# Tuning a minibinder against a Lachnospiraceae DUF2313 protein

The landmark of this site is a phenylalanine in a loop near the N terminus of the target, a DUF2313 domain-containing protein from Lachnospiraceae. A 70-residue minibinder meets that ring, and a neighbouring patch of hydrophobic residues and histidines, with its second and third helices and adjoining loops.

Target sequence: MSAFLGPIHYWLYNKIMLQEKIVEELLSLNEEEEFVQGLDDSTVMLCGIIENQPLENMIDTGNIHGWLQEKIHIVENRLSYVVTAITKENADRMEQILERVYQVGVEVYNSLEQKDDITSAEQIFKLLNDMLLDGMPCDHINEIVSSTSDEVEFRRTRCIHEVYWLEQGGLVMNYYEIRTKFVQGLLANTAFEYVADDEGNYHIRRK

Starting binder: NYPALAALTDEERAAVADYAQLFLISGNPTEQDYVELRRNLLEGGPPSFDEALVDEIIADLRAAVEEARQ

This is the structural model for those sequences.
């Protein structure tokens, strides 16, 4: 029996899988640079795994919300653990993490099928809202402050990621650095840029 | 009293509960949350969910949210 899955379930799952793609790239970086021995195994043991299979083949049809919530917790913990482990003994390793994340952003943009349809800051904002994992839809994490075709300004209403970083003894600032670099890579070959100001507001604007 | 919700099968009610948790559990849903909830119930819900039934289900959910806020 298949679950009663709708657009919102696939929307959330796609975000979970994009964040897991970033985690997997950082595990590859770790192996290439030999930063932390056994990190792949310890990440599985301490945080769990995210399997890359069609949602309908894995989801718990008896508890769809709980299953998705658990996968969100797993992928959030996987990211915080991996980044914190890599940077624990040498904070300068963050530079290589950010470079790899930027390139993931470039690759994700290059794989989009309808790039020509992205001609406004508002379409960029929707793209980010469809890609970046900010809890559940009802959490309303990103609030639009102003919106035109040339510029969207939005604000984070609260931080829901900090708990995962505190649990790992890491810094939530690293989460937002990674997020910014990913988005900058995503927009690198577009007419738009992504900028954070010092008041926790974000701008998507034409270059 | 929530007559549309009460009339659902257990499977149908569980489906409604799963979608409602995604859109409504924060306690302060917007009208857009209800628009998206409606779309998802129609597109992803049980085959028995037509527009009339879904509109009744959403009316019950609105009432339940309002009652819980008191």
């Amino acid at each position: 029996m298949s679950a009663f899955l709708g657009p919102i379930h696939y929307w959330l799952y796609n975000k979970i899988m994009l964040q897991e793609k970033i985690v997997e790239e950082l595990l590859s970086l770790n192996e290439e640079e030999e930063f932390v021995q056994g990190l792949d195994d310890s990440t599985v043991m301490l945080c769990g795994i995210i399997e890359n299979q069609p949602l309908e083949n894995m989801i718990d049809t008896g508890n769809i919300h709980g299953w998705l919530q658990e996968k969100i917790h797993i992928v959030e913990n996987r990211l915080s653990y991996v980044v914190t482990a890599i940077t624990k003994e040498n904070a300068d390793r963050m530079e290589q993490i950010l470079e790899r994340v930027y390139q993931v952003g470039v690759e994700v943009y290059n794989s989009l099928e309808q790039k020509d349809d992205i001609t406004s800051a508002e379409q960029i904002f929707k793209l980010l809202n469809d890609m970046l994992l900010d809890g559940m839809p009802c959490d309303h994490i990103n609030e639009i402050v102003s919106s035109t075709s040339d510029e969207v300004e939005f604000r984070r209403t609260r931080c829901i990621h900090e708990v995962y970083w505190l649990e790992q003894g890491g810094l939530v600032m690293n989460y937002y650095e990674i997020r910014t670099k990913f988005v900058q890579g995503l927009l690198a070959n577009t007419a738009f840029e992504y900028v954070a100001d010092d008041e926790g507001n974000y701008h998507i604007r034409r270059k | 009293n929530y007559p549309a919700l009460a009339a659902l099968t257990d499977e149908e009610r569980a489906a409604v509960a799963d979608y409602a948790q995604l859109f409504l559990i924060s306690g302060n849903p917007t009208e857009q949350d209800y628009v998206e909830l409606r779309r998802n119930l129609l597109e992803g819900g049980p085959p028995s969910f037509d527009e009339a039934l879904v509109d009744e289900i959403i009316a019950d959910l609105r009432a339940a949210v309002e009652e819980a806020r008191q």

Every structure and binding outcome here is a computer prediction, not a measurement. Each mutant is made from the current lead, initially the starting binder, and mutations are always in the binder.

## 1. E11→D + E43→R

E11 in helix 2 touches target M1 and F4, while E43 in helix 3 rests against target P7. Predicted binding by this mutant trails far behind that of the current lead. It cannot be placed reliably on the target, so the shortening at 11 and the charge reversal at 43 both remain suspects.

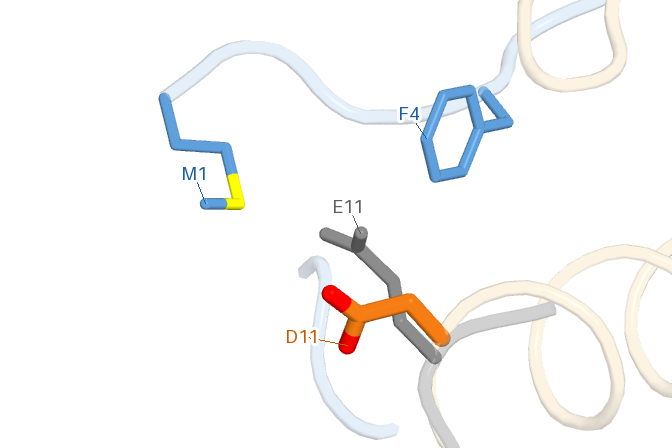
E11→D overlaid on the earlier pose near target M1 and F4, with the old side chain gray, the new one orange and target residues blue. The close-ups each come from a single predicted structure, whose polar contacts are dashed; the text goes by what most predictions agree on, which may be fewer bonds.

## 2. E11→M

The glutamate beside target M1 and F4 becomes an uncharged methionine. Against the current lead, the computed outcome is negative for binding. No dependable complex emerges to explain why, but extra hydrophobicity alone does not seem to help here.

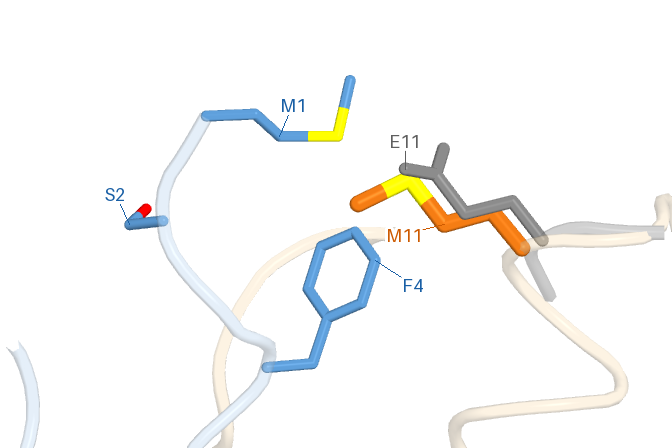
E11→M overlaid on the earlier pose, with target M1, S2 and F4.

## 3. Y19→E

Y19 in helix 2 hydrogen-bonds to the backbone of target F4 and G6 and lies against target G6, I8 and H9. The call for Y19→E is that predicted binding is sharply down. The new arrangement is uncertain, but glutamate probably cannot replace the ring's surface and would put a charge in a sheltered spot.

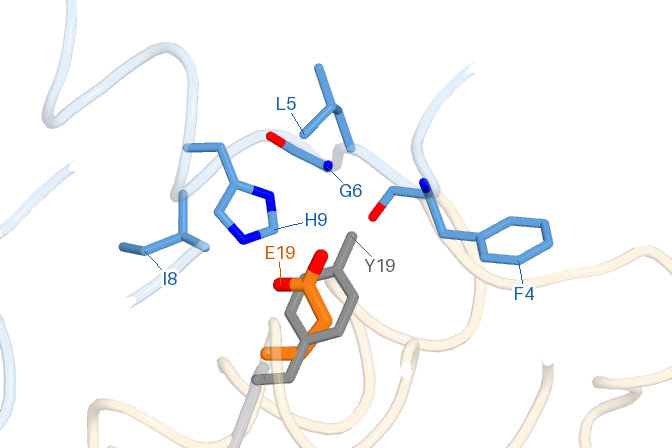
Y19→E overlaid on the earlier pose, with target F4, L5, G6, I8 and H9.

## 4. Q21→M + P46→H

Q21 in helix 2 contacts target H65, and the loop residue P46 sits against target F4. Modelled binding falls well short of the current lead's, and the mutant has no trustworthy docking. Losing proline's rigidity may matter, as may losing the amide beside a histidine, but this pair cannot separate the two.

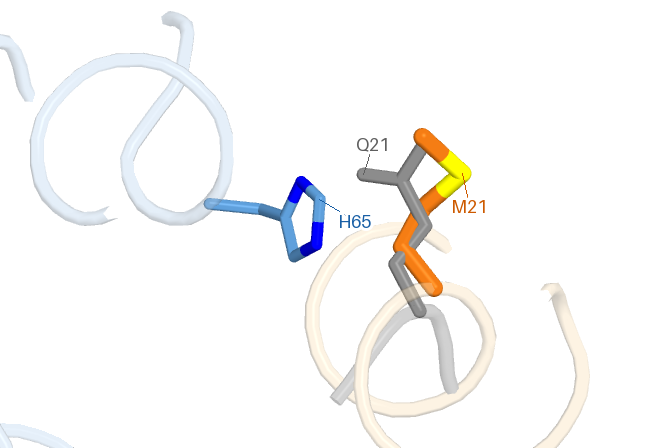
Q21→M beside target H65.

## 5. Y19→A + I25→T

Alanine removes the Y19 ring and its bonds to the target backbone, while threonine adds polarity where the loop residue I25 meets target C138. The computed result is strongly negative for binding relative to the current lead. There is no reliable structure to inspect. Loss of the tyrosine is a plausible cause given Y19→E, though I25→T may contribute.

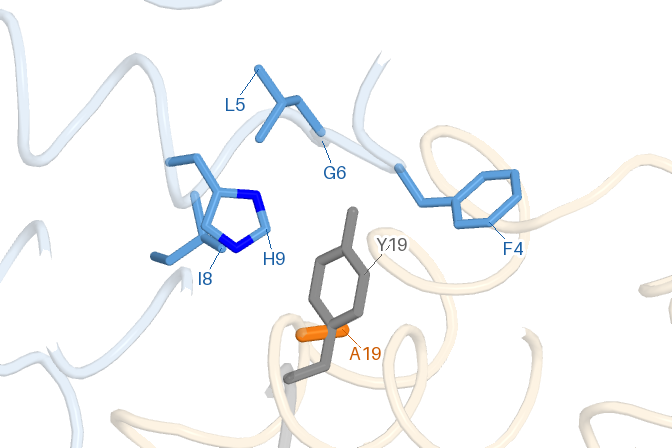
Y19→A overlaid on the earlier pose, with target F4, L5, G6, I8 and H9.

## 6. P46→W

The compact proline against target F4 becomes a bulky tryptophan. Here the prediction is that binding drops steeply, with no settled placement on the target. Proline both restrains a loop and stacks well on aromatic rings, so its loss could account for this mutant and the one containing P46→H.

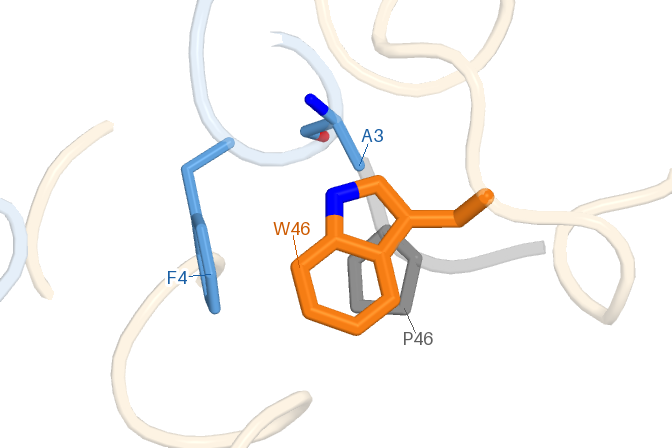
P46→W beside target A3 and F4.

## 7. D18→F

D18 in helix 2, a small acidic residue touching target I64, becomes aromatic. Expected binding by D18→F lags far behind that of the current lead, which is still the starting binder. Its contacts cannot be read with confidence, but the ring may be too large or too nonpolar for this position.

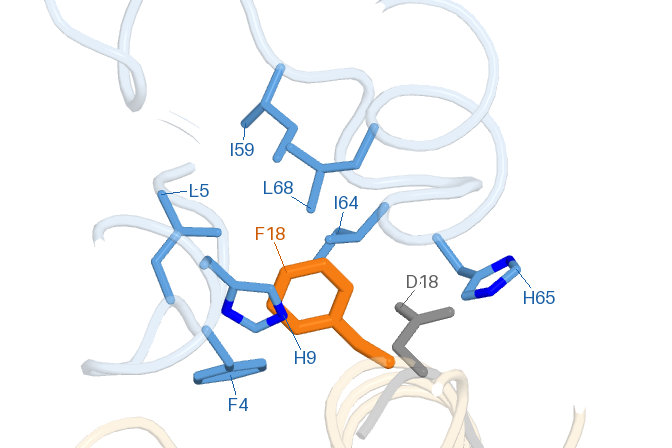
D18→F overlaid on the earlier pose, with target F4, L5, H9, I59, I64, H65 and L68.

## 8. L22→F

L22 in helix 2 nestles among target I8, H65 and M136, and its backbone hydrogen-bonds to that of target C138. Compared with the current lead, the computed outcome is strongly positive for binding.

F22 keeps these interactions and also reaches target H9, L12 and L68. Leucine apparently leaves part of a largely hydrophobic pocket empty, and the larger, flat ring fills it without disturbing the backbone bond. L22→F is carried forward in the new current lead.

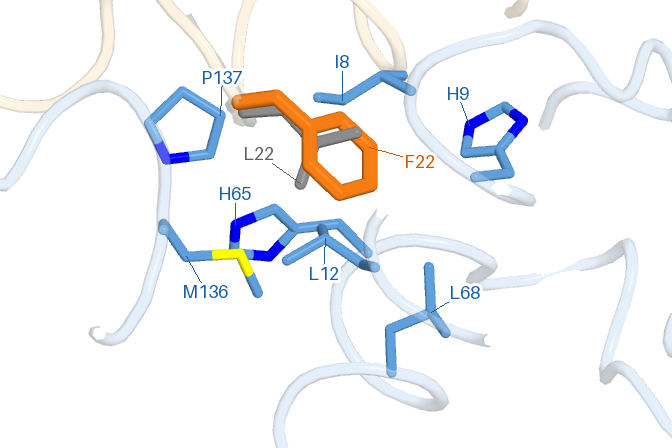
L22→F among target I8, H9, L12, H65, L68, M136 and P137.

## 9. D33→S

D33 in helix 3 leans on target H140 and hydrogen-bonds to it. The call for D33→S is that modelled binding is far lower. No clear bound arrangement results. Serine is shorter and neutral, so it probably cannot hold the histidine as a carboxylate does.

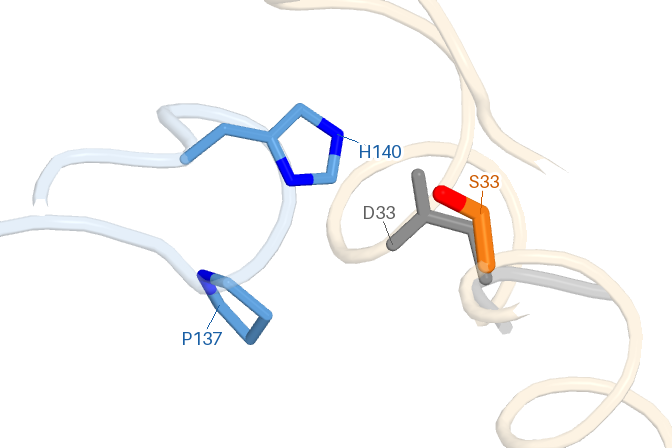
D33→S near target P137 and H140.

## 10. E43→N

The glutamate lying against target P7 becomes a shorter, neutral asparagine. Predicted binding trails that of the current lead by a wide margin.

N43 still touches target P7, but elsewhere binder E11 loses target F4, binder D18 loses target I64, and binder Y19 loses its bond to the target G6 backbone. This suggests a shift across the interface, although the local contact does not explain it.

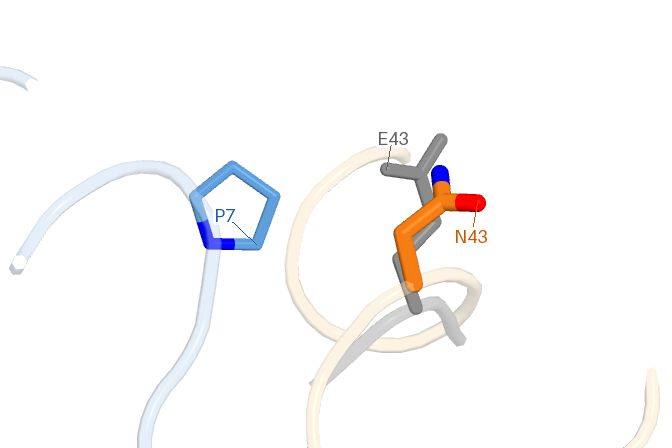
E43→N beside target P7.

## 11. A14→M + Y19→W

Both helix 2 residues grow: A14 only grazes target M1 and S2, whereas Y19 bonds to the backbone of target F4 and G6. The computed effect on binding is heavily negative against the current lead, and the complex is poorly defined. Tryptophan is wider than tyrosine and lacks its hydroxyl, which may be the problem, but A14→M cannot be ruled out.

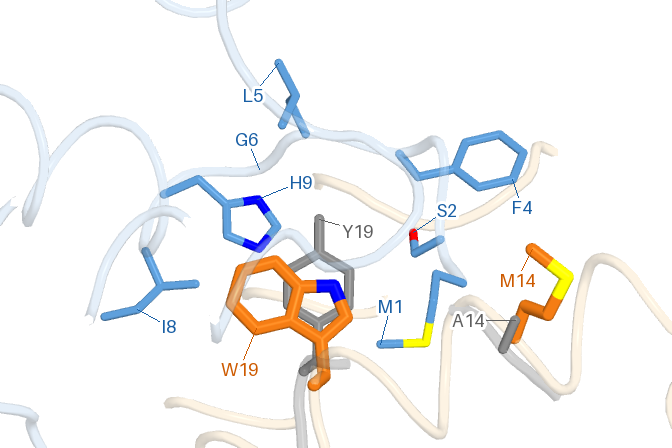
A14→M + Y19→W overlaid on the earlier pose, with target M1, S2, F4, L5, G6, I8 and H9.

## 12. N40→Q

N40 in helix 3 touches target P7 and I8 and hydrogen-bonds to the latter's backbone. For N40→Q, the prediction is that binding is down.

Q40 preserves those interactions. Binder D18 trades its packing against target I64 for a bond to that residue's backbone, binder Q21 gains a hydrogen bond to target H65, and binder D33 loses its packing against target H140. The extra methylene may nudge the binder out of its best fit, despite the added hydrogen bonds.

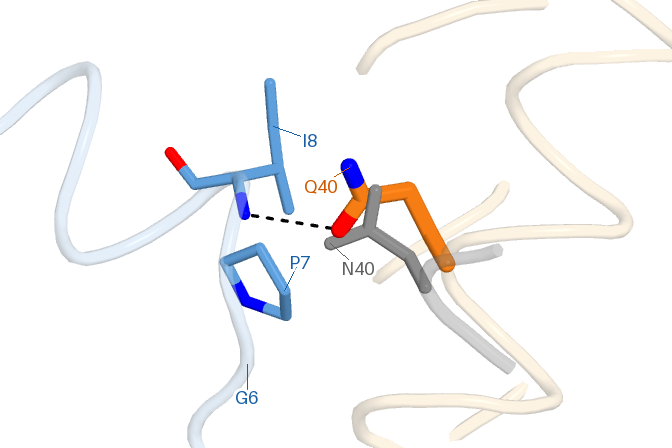
N40→Q beside target G6, P7 and I8.

## 13. D18→T + S26→F

In the current lead, D18 touches target S2 and I64 and hydrogen-bonds to target H9 and the target H65 backbone. The loop residue S26 just brushes target C138. Modelled binding by this mutant falls far below the current lead's, leaving no credible placement. As with D18→F, losing the carboxylate may be costly, but the bulk at 26 could also be responsible.

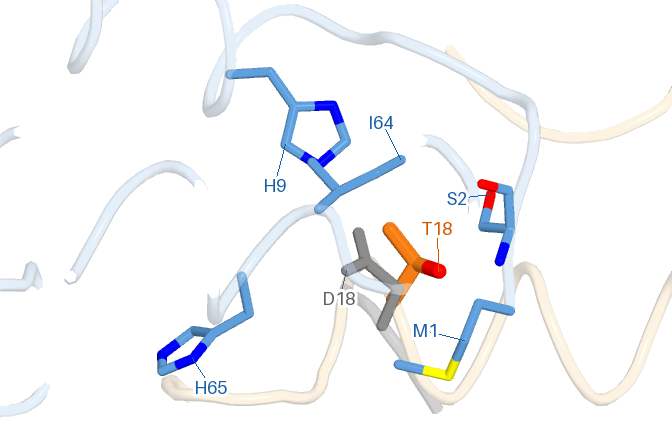
D18→T overlaid on the earlier pose, with target M1, S2, H9, I64 and H65.

## 14. F23→Y + S26→D

F23 in helix 2 lies against target I8 and P137, and S26 skims target C138. Set against the current lead, the computed outcome is positive for binding.

Y23 keeps the same partners, D26 makes only glancing contact with target C138 and H140, and binder D18 loses its packing against target I64. The contacts do not really explain the gain. An acid near a histidine might help, as might a more polar ring, but neither mutation is tested alone. Both join L22→F in the current lead.

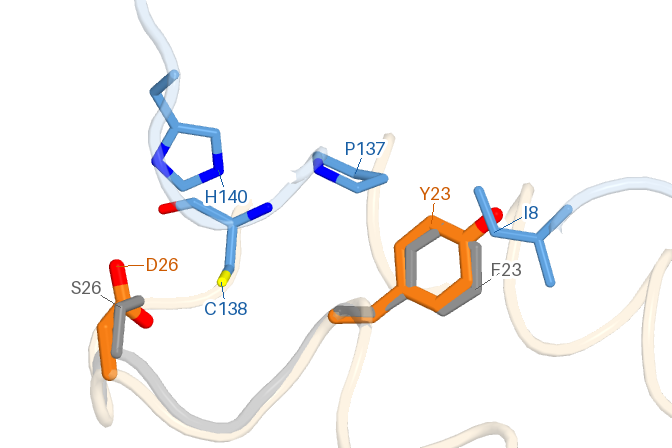
F23→Y + S26→D with target I8, P137, C138 and H140.

## 15. G45→L

The loop residue G45 scarcely reaches target F4. The call for G45→L is that predicted binding is essentially flat, so the current lead stays.

L45 and binder A15 now both contact target F4, and binder D18 gains packing and a backbone hydrogen bond at target I64. However, binder E11 loses target F4 and binder I25 loses target C138, so gains and losses may simply cancel.

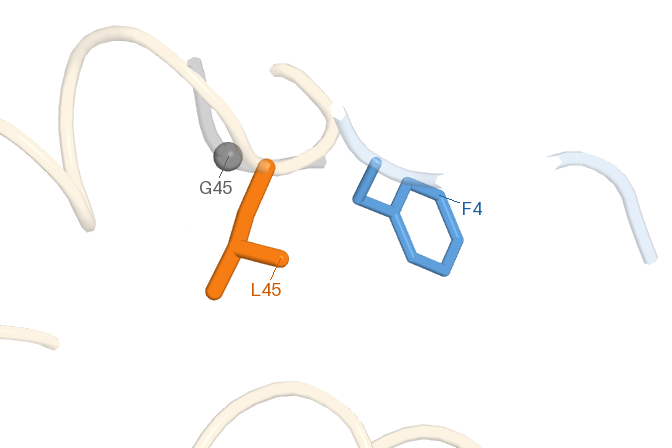
G45→L beside target F4.

## 16. Y19→F + F22→M

Y19 bonds to the backbone of target F4 and G6, while F22 fills the pocket that extends to target L12 and L68. Expected binding by this mutant trails that of the current lead.

F19 lies along target F4, L5, G6, I8 and H9 but loses the hydrogen bonds. M22 retains most pocket contacts, losing target L12 and gaining target P137. Elsewhere, binder A15 and D18 pick up target F4 and I64 respectively, while binder D26 comes near the like-charged target D139. The missing hydroxyl, the more flexible pocket residue and that repulsion could each contribute.

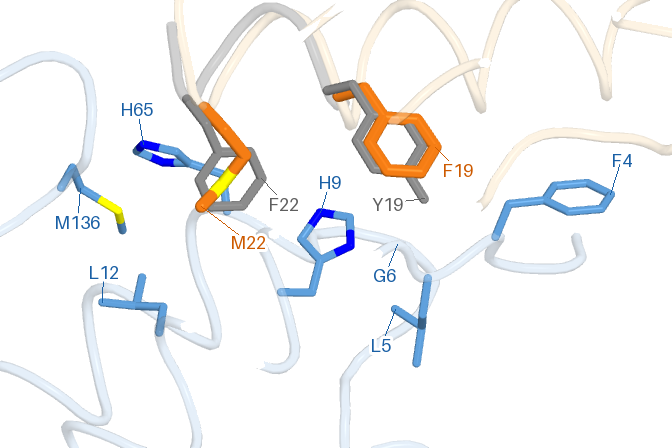
Y19→F + F22→M with target F4, L5, G6, H9, L12, H65 and M136.

## What this target wants from a binder

The best design overall is mutant 14, carrying L22→F + F23→Y + S26→D. Its interface is confidently modelled, and its predicted binding is far better than the starting binder's.

Final sequence: NYPALAALTDEERAAVADYAQFYLIDGNPTEQDYVELRRNLLEGGPPSFDEALVDEIIADLRAAVEEARQ

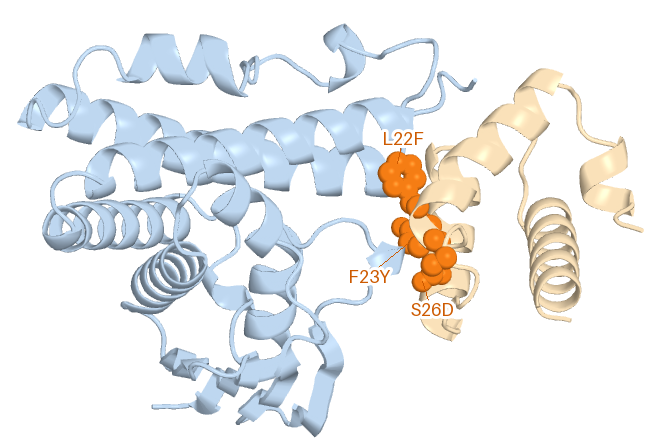
The final complex, with the target pale blue, the binder pale orange and side chains that differ from the start as orange spheres.

Above all, the predictions favor phenylalanine at binder position 22, filling the pocket of target I8, H9, L12, H65, L68 and M136 while its backbone bonds to target C138. Next to it, they favor tyrosine at 19, which combines ring packing with hydrogen bonds to the target's N-terminal loop. Tyrosine at 23 and aspartate at 26 are supported as a pair.

Around that core, the modelled preferences in the binder are aspartate at 18, aspartate at 33 for target H140, asparagine at 40 for the target I8 backbone, and glutamate at 43 against target P7. Glutamate at 11 and proline at 46 are the favored partners for target F4.

The predictions argue against replacing binder Y19, putting large aromatics at 18 or 46, shortening and neutralizing the acids at 33 and 43, or lengthening the amide at 40. Added hydrophobic bulk is favored in the pocket at 22, but brings no computed benefit where it is tried around target F4.